Redesigning an antibody Fv against a Holdemanella Fic family protein

The starting design is an antibody Fv, a pair of VH and VL domains, modelled against a mostly helical patch of a Fic family protein from Holdemanella. All structures and binding effects described here come from computation, not from measurement.

Target: MINPFKTTKPADVETELDALLEKFQNKGVLSFEDIVEFHVCFERIHPFGDGNGRTGRMILFKQCLQNSHIPFVLLDRDRAFYLRGLKEWDFERNYLIDTLLTQQDIYASVCEQFDIFKDFGQKELSKNKIVDKND

Starting design: VH: QVQLQQPGAELVQPGTSVRLSCKASGYTYRRSTIHWVKQRPGQGLEWIGEILVRGGYTNYNEKFKTKATLTVDKSSSTAYMQLSSLTSEDSAVYYCTRKNPRPPELDYWGQGTLVTVSA VL: DIQMTQSPASLSASVGETVTITCRASGNIESRLAWYQQKQGKSPQLLVYNADELADGVPSRFSGSESGTQYSLKINSLQPEDFGSYYCQHVDKNVYTFGSGTKLELK

The two are predicted to dock like this:
């Protein structure tokens, strides 16, 4: 288990988790930046003895779906950039955001390949992905 | 090779707005952040803000949050900064510069646009 | 909030001399400091990043160093093209801050 930052003391976990949940419950529709901020805060609180990384990334995936963002999974080859992005968050957050947007682009490409997003809205997302390929 | 092209000068009137351009070439535009920096005559460098080209996400120096608006046009590889409600305090050279998501830091700079606000 | 103090504000030196410019941080910035050179009438140019790593094409007479919260740019054996202004820059809490600058003038 790799943890690139200090985590919340066990005695403070419940209080900080409650504060985190309250902070975001009042925002309505979450931006991608909001979802990433939640993820960073969750990983810093580290509320479980094991599986915090996977749980945090599952929550991130679900929050993307709930807020109309393309979800993603973290590829093993990009894990070092992700962990560095978590470490850098207090200094420059765009390191992590850019890393996760790259994962999102990959996820969208995979979903288009397998025709998973056949519904009207998913076709529009696949169209936007193609426009970015010449970058 | 990497170039950020800016117009050389803009002469503008107080109370108006101006939109400064920064056209990028010679690298993969969508994988960078564009930063904007102000320099008044004879003074140092002041960071205005940044825009992450891939997602359009902006981050501003609080001092400039109501003065500057950053946007990008990915199809033309051009970043823009709009300065509003111009006063003589806005007369300066404005640079755009690239930041890679990894080191090095602000590695390529435009030539700067001299904005002169005169009555 | 971390504040940076750059010194000296100006410095006169002759070709061939060795000079040192400093930036002191009020707290830990974990080597997140860069150095820029700006010649009169020109854009800034990156010299050093991560406190001590030279940017591509920068002559080896330039070096950056870190001691605690003090960051230094050393220029060995000054050349005529080295005169101009020098700025440190750090990032913290998503705010990019430049030092006040050091003007290096030919004596």
């Amino acid at each position: 288990m790799i943890n690139p930052f200090k985590t919340t003391k066990p005695a403070d976990v419940e209080t900080e988790l409650d504060a985190l949940l309250e902070k975001f419950q009042n925002k309505g529709v979450l931006s991608f930046e909001d979802i990433v901020e939640f993820h960073v805060c969750f990983e810093r609180i580290h509320p479980f003895g094991d599986g915090n990384g996977r749980t945090g990334r599952m929550i991130l995936f679900k929050q993307c779906l709930q807020n109309s963002h393309i979800p993603f999974v973290l590829l093993d080859r990009d894990r070092a950039f992700y962990l560095r992005g978590l470490k850098e968050w207090d200094f420059e957050r765009n390191y992590l955001i850019d890393t996760l947007l790259t994962q999102q682009d990959i996820y969208a490409s995979v979903c288009e390949q397998f025709d998973i997003f056949k519904d009207f809205g998913q076709k529009e997302l696949s169209k936007n992905k193609i426009v970015d390929k010449n970058d | 090779q990497v170039q950020l092209q800016q117009p050389g000068a803009e002469l503008v009137q107080p109370g108006t707005s101006v939109r400064l351009s920064c056209k990028a070439s010679g690298y993969t535009y969508r994988r960078s952040t564009i930063h904007w920096v102000k320099q008044r005559p004879g003074q140092g460098l002041e960071w205005i803000g940044e825009i992450l080209v891939r997602g359009g996400y902006t981050n501003y120096n609080e001092k400039f949050k109501t003065k500057a608006t950053l946007t990008v046009d990915k199809s033309s590889s051009t970043a823009y900064m709009q300065l509003s409600s111009l006063t003589s305090e806005d007369s300066a050279v404005y640079y755009c510069t690239r930041k890679n998501p990894r080191p090095p830091e602000l590695d390529y700079w435009g030539q700067g646009t001299l904005v002169t606000v005169s009555a | 909030d971390i504040q940076m103090t750059q010194s000296p504000a100006s410095l006169s030196a002759s070709v061939g001399e060795t000079v040192t410019i400093t930036c002191r941080a009020s707290g830990n910035i974990e080597s997140r400091l860069a150095w820029y050179q700006q010649k009169q009438g020109k854009s800034p140019q990156l010299l050093v990043y991560n406190a001590d790593e030279l940017a591509d094409g920068v002559p080896s007479r330039f070096s950056g160093s870190e001691s605690g919260t003090q960051y230094s740019l050393k220029i060995n054996s000054l050349q005529p093209e080295d005169f101009g202004s020098y700025y440190c820059q750090h990032v913290d809490k998503n705010v990019y801050t430049f030092g006040s600058g050091t003007k290096l003038e030919l004596k």

Numbering runs sequentially along each chain. Antibody residues are marked VH or VL, and all others belong to the target.

Target Glu92 sits between the two domains, forming a salt bridge with VH Lys99 and a hydrogen bond with VL Tyr96, although the like-charged VH Glu105 is also close. CDR-L3 pairs with the backbone of target Asp90 and Phe91, and VL Arg32 bridges to target Glu88. In CDR-H2, VH Glu50, VH Leu52 and VH Arg54 line the target helix from Asn94 to Leu101. Each round makes replacements in the template, the best design so far, and is judged against it.

Round 1. VL K93W replaces a CDR-L3 lysine whose backbone hydrogen-bonds to that of target Asp90. The variant underperforms in silico and is dropped. It cannot be placed reliably on the target, so its contacts are unknown. Tryptophan may be too bulky for this loop, even though the original bond does not involve the side chain.

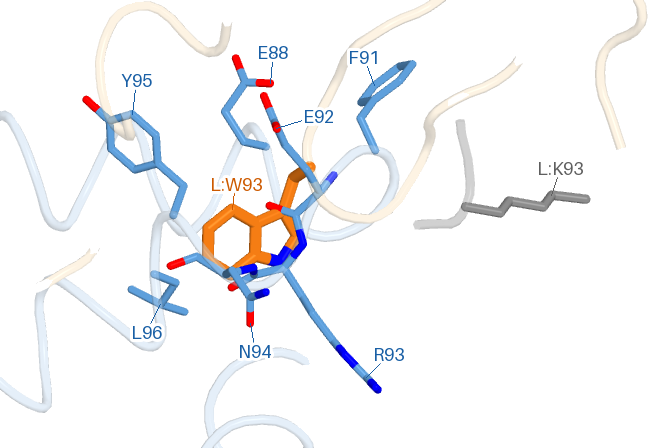
VL K93W overlaid on the template's pose near target Phe91, Glu92 and Arg93, with the old side chain gray, the new one orange and target residues blue. Only one of the repeated predictions is pictured each time, with dashes for its possible hydrogen bonds; the text follows the consensus of the predictions, so the two can differ.

Round 2. VH R54L, VL D92K and VL N94L are made together. In the template, VH Arg54 rests on target Leu101 and VL Asp92 on target Phe91, while VL Asn94 lies against target Glu92 and Arg93 and hydrogen-bonds to the backbone of Phe91 and Arg93. The result is a large predicted loss, and the template stands. No dependable binding mode emerges. Leucine cannot make the side-chain hydrogen bonds of asparagine, which may matter, but the two charge changes could equally be responsible.

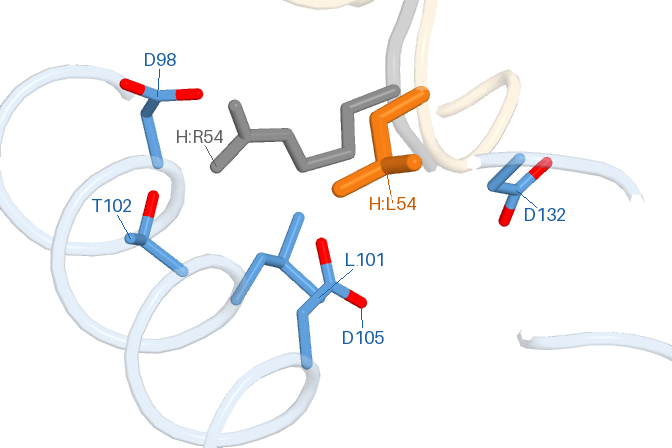
VH R54L overlaid on the template's pose near target Asp98, Leu101, Thr102 and Asp105.

Round 3. VH T33S removes a methyl group from a CDR-H1 threonine that grazes target Asn94. The replacement is predicted to improve binding and enters the template. The serine has no lasting contact itself, but VH Arg31 gains a salt bridge with target Asp98, and VH Arg54 a hydrogen bond to the backbone of target Leu101. The benefit seems indirect, perhaps reflecting how the neighbouring loops settle in this particular design.

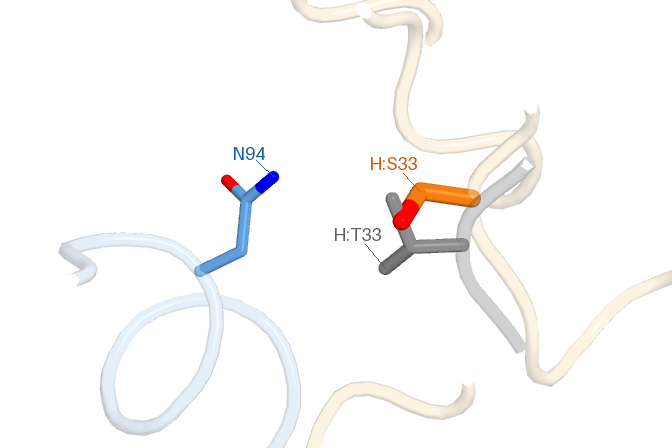
VH T33S beside target Asn94.

Round 4. VH R31S takes away the CDR-H1 arginine that bridges to target Asp98 and Asp132. Predicted binding is essentially unchanged, so the template stays. The serine only brushes Asp98, and contacts of VH Tyr57 with target Phe32 and of VH Arg102 with target Tyr95 disappear. The salt bridges apparently add little, as is common when water competes for the charges.

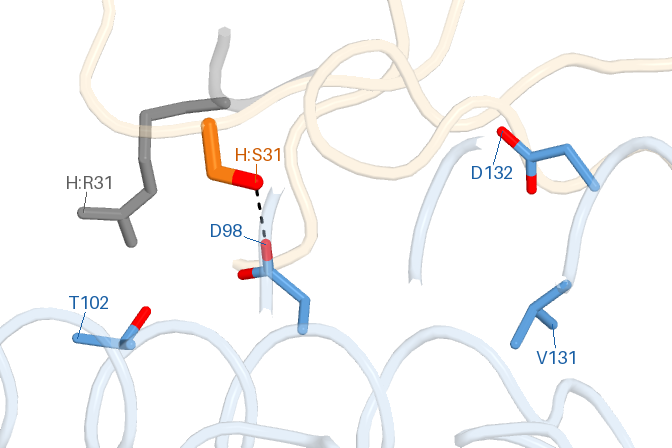
VH R31S with target Asp98, Thr102, Val131 and Asp132.

Round 5. VH P104N changes a CDR-H3 proline that skims target Glu92, and VL K93Y changes the lysine paired with the backbone of target Asp90. The variant performs on a par with the template in silico and is not kept. The asparagine hydrogen-bonds to target Glu92 and lies against Arg84 and Tyr95. The tyrosine preserves the backbone bond, so an aromatic ring can fit here, at least in this pairing. However, the Fv shifts, and VH Arg54 loses its bond to target Leu101 while other contacts change partners. Gains and losses may cancel.

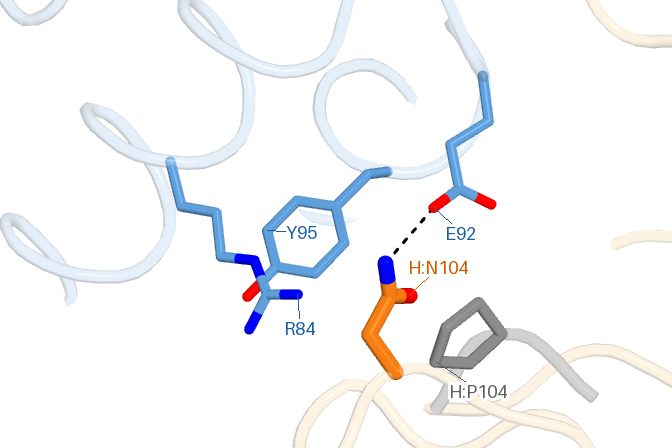
VH P104N with target Arg84, Glu92 and Tyr95.

Round 6. VH P104A replaces the same proline, at the fringe of target Glu92, with alanine. No clear change in affinity is expected, and the proline stays. The alanine lightly touches target Arg84, Glu92 and Tyr95. Elsewhere, VH Arg54 gains a hydrogen bond to target Gln104, while VH Arg31 loses its bridge to target Asp98. The rigid proline ring appears dispensable.

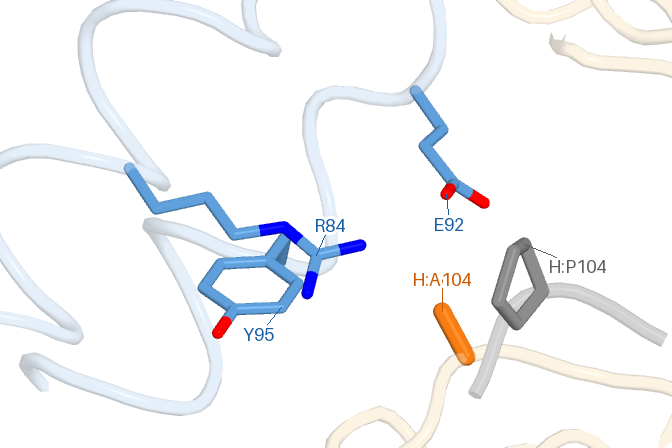
VH P104A with target Arg84, Glu92 and Tyr95.

Round 7. VH R31S is combined with VH P101L. The arginine bridges to target Asp98 and Asp132, and the CDR-H3 proline rests against Asp98. This pair outperforms the template in silico and takes its place. The leucine keeps the Asp98 contact, which the serine makes only faintly, while VH Leu52 gains packing against target Asp98 and VH Tyr57 against target Leu101. Since VH R31S alone is neutral, the leucine probably supplies the gain, by itself or with the serine. Its larger nonpolar side chain may fit the helix surface more closely.

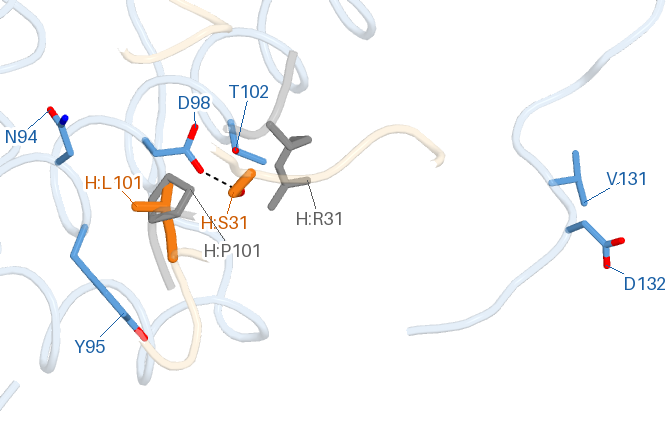
VH R31S and VH P101L with target Asn94, Tyr95, Asp98 and Asp132.

Round 8. VL Y96R puts a positive charge in place of the CDR-L3 tyrosine that hydrogen-bonds to target Glu92. The variant is expected to be a weaker binder and is set aside. This is despite a new salt bridge from the arginine to Glu92 and some added packing elsewhere. VH Lys99 already pairs with that glutamate, so a second cation may not repay the cost of shedding its water.

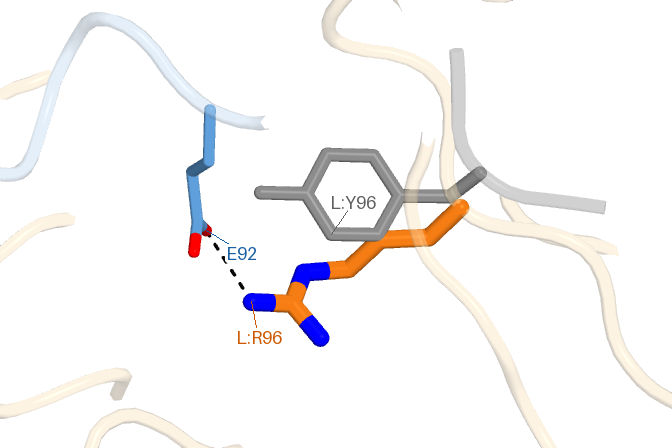
VL Y96R beside target Glu92.

Round 9. VH E50L, VH K99R and VL I29F alter, respectively, a hydrogen-bond partner of target Asn94, the salt-bridge partner of target Glu92 and a marginal neighbour of target Phe91. Together they are predicted to impair binding severely, and none is kept. The arginine retains the bridge, but the leucine scarcely reaches Asn94 and the phenylalanine finds no stable contact. VH Leu52 and VH Leu101 both lose their packing against target Asp98. A loosened hold on the helix is a plausible cause, though no single replacement can be blamed.

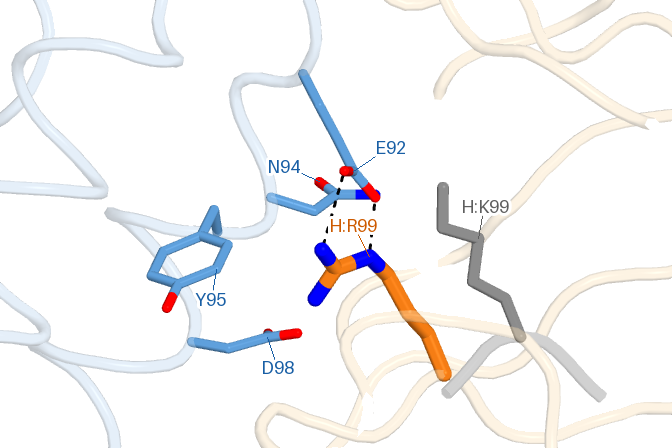
VH K99R with target Glu92, Asn94, Tyr95 and Asp98.

Round 10. VH E105D shortens a CDR-H3 glutamate with no persistent contact in this template, and VL Y96R again replaces the tyrosine bonded to target Glu92. There is neither a predicted gain nor a loss, and the template remains. The arginine bridges to Glu92, while the aspartate stays unengaged. VH Asn59 gains a hydrogen bond to target Arg93, but VH Glu50 comes near the like-charged Glu92. Compared with round 8, the shorter acid seems to offset the arginine's cost, by a route the contacts leave unclear.

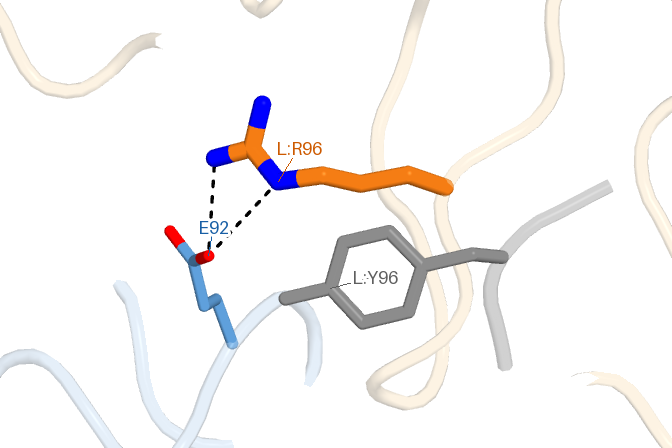
VL Y96R next to target Glu92.

Round 11. VH S31G strips the side chain from a serine in faint contact with target Asp98. Computed binding holds level, and the serine is retained. The glycine makes no sustained contact, which again suggests that little depends on this side chain.

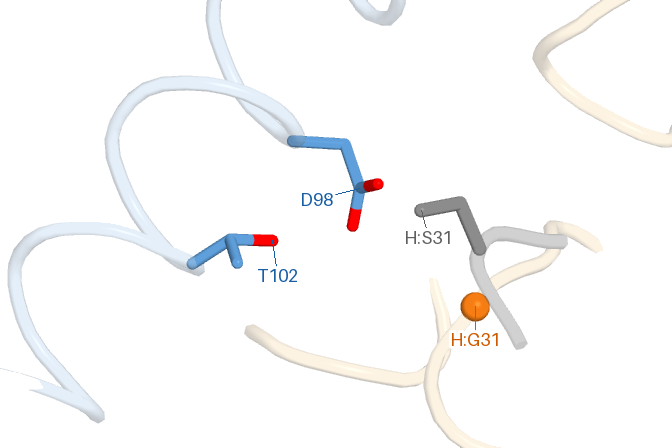
VH S31G with target Asp98 and Thr102.

Round 12. VH S33T restores the original threonine, alongside VH I34V and VL D92N. Neither old VH residue engages the target steadily, and VL Asp92 just grazes target Asp90 and Phe91. The combination is expected to enhance affinity and becomes the template. The threonine now sits against target Asn94, the valine stays out of contact, and the asparagine keeps the aspartate's light contacts. In CDR-H3, VH Lys99 gains a hydrogen bond to target Tyr95, and salt bridges form from VH Arg102 to target Asp78 and from VH Glu105 to target Arg84. Removing a negative charge near Asp90 may help, as may repacking beneath CDR-H1, but these effects cannot be separated.

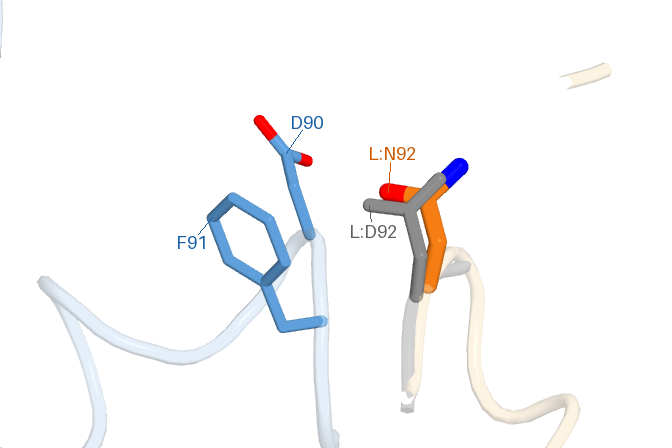
VL D92N with target Asp90 and Phe91.

Round 13. VH L106K replaces a leucine near the end of CDR-H3 that has no regular contact with the target. The outcome is a predicted gain, and the lysine is carried forward. It makes no regular contact either, so the interface does not explain the result. An effect on loop shape or a distant attraction to the acidic site is possible.

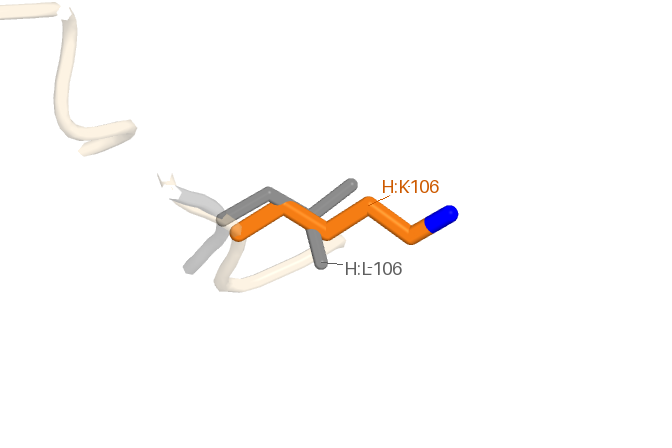
VH L106K, with no target residue near enough to be drawn.

Round 14. VL V91G removes a CDR-L3 side chain that rests against target Glu92. The variant is expected to bind about as well as the template and is not adopted. The glycine skims target Phe91, and VL Asn94 gains a hydrogen bond to Glu92. Meanwhile, VH Lys99 loses its salt bridge, and VH Glu50 loses its bond to target Asn94 and approaches Glu92. This polar network can apparently rearrange at little net cost.

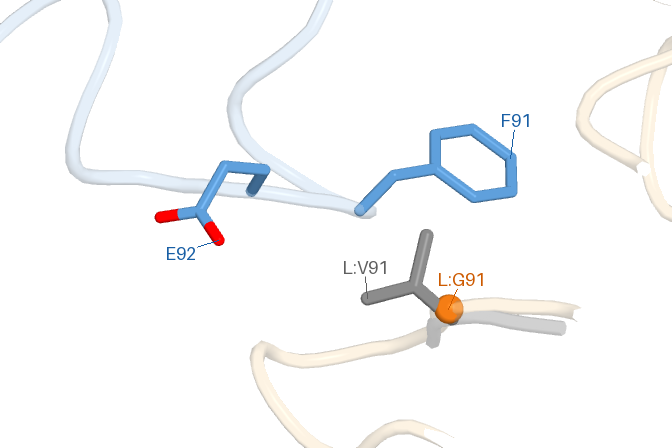
VL V91G with target Phe91 and Glu92.

The best design is the template from round 13, which is expected to be a far stronger binder than the starting design and has a confidently modelled interface. It carries VH R31S, VH I34V, VH P101L, VH L106K and VL D92N, with VH position 33 back at threonine.

Final design: VH: QVQLQQPGAELVQPGTSVRLSCKASGYTYRSSTVHWVKQRPGQGLEWIGEILVRGGYTNYNEKFKTKATLTVDKSSSTAYMQLSSLTSEDSAVYYCTRKNLRPPEKDYWGQGTLVTVSA VL: DIQMTQSPASLSASVGETVTITCRASGNIESRLAWYQQKQGKSPQLLVYNADELADGVPSRFSGSESGTQYSLKINSLQPEDFGSYYCQHVNKNVYTFGSGTKLELK

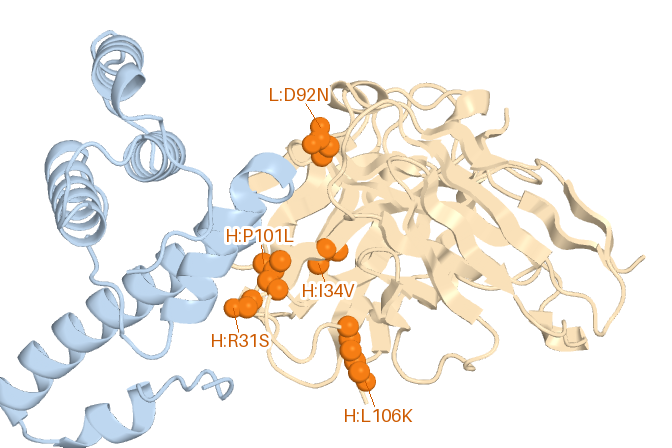
The final complex, with the target pale blue, the Fv pale orange and side chains that differ from the start as orange spheres.

The predictions favor a binder that holds both the target loop at Glu92 and the helix after it. Glu92 suits one cation, VH Lys99, and a neutral hydrogen-bond donor, VL Tyr96. Next to them, VL Lys93 and VL Asn94 bond to the target backbone, and VL Arg32 meets target Glu88 and Phe91. Along the helix, the models favor a polar partner for target Asn94 in VH Glu50, surrounded by packing from VH Thr33, VH Leu52, VH Tyr57 and VH Leu101. Complementary charges complete the site: VH Arg54 for target Asp98 and Asp105, VH Arg102 for target Asp78, and VH Glu105 for target Arg84. A small residue suffices at VH 31, VH 104 is tolerant, and lysine is preferred to leucine at VH 106.

The predictions argue against tryptophan at VL 93, against arginine at VL 96 as a lone replacement, and against the combinations that put leucine in place of polar contacts such as VH Glu50, VH Arg54 and VL Asn94. They also give no automatic reward for an extra salt bridge, so each replacement is best judged by its modelled effect on the whole interface.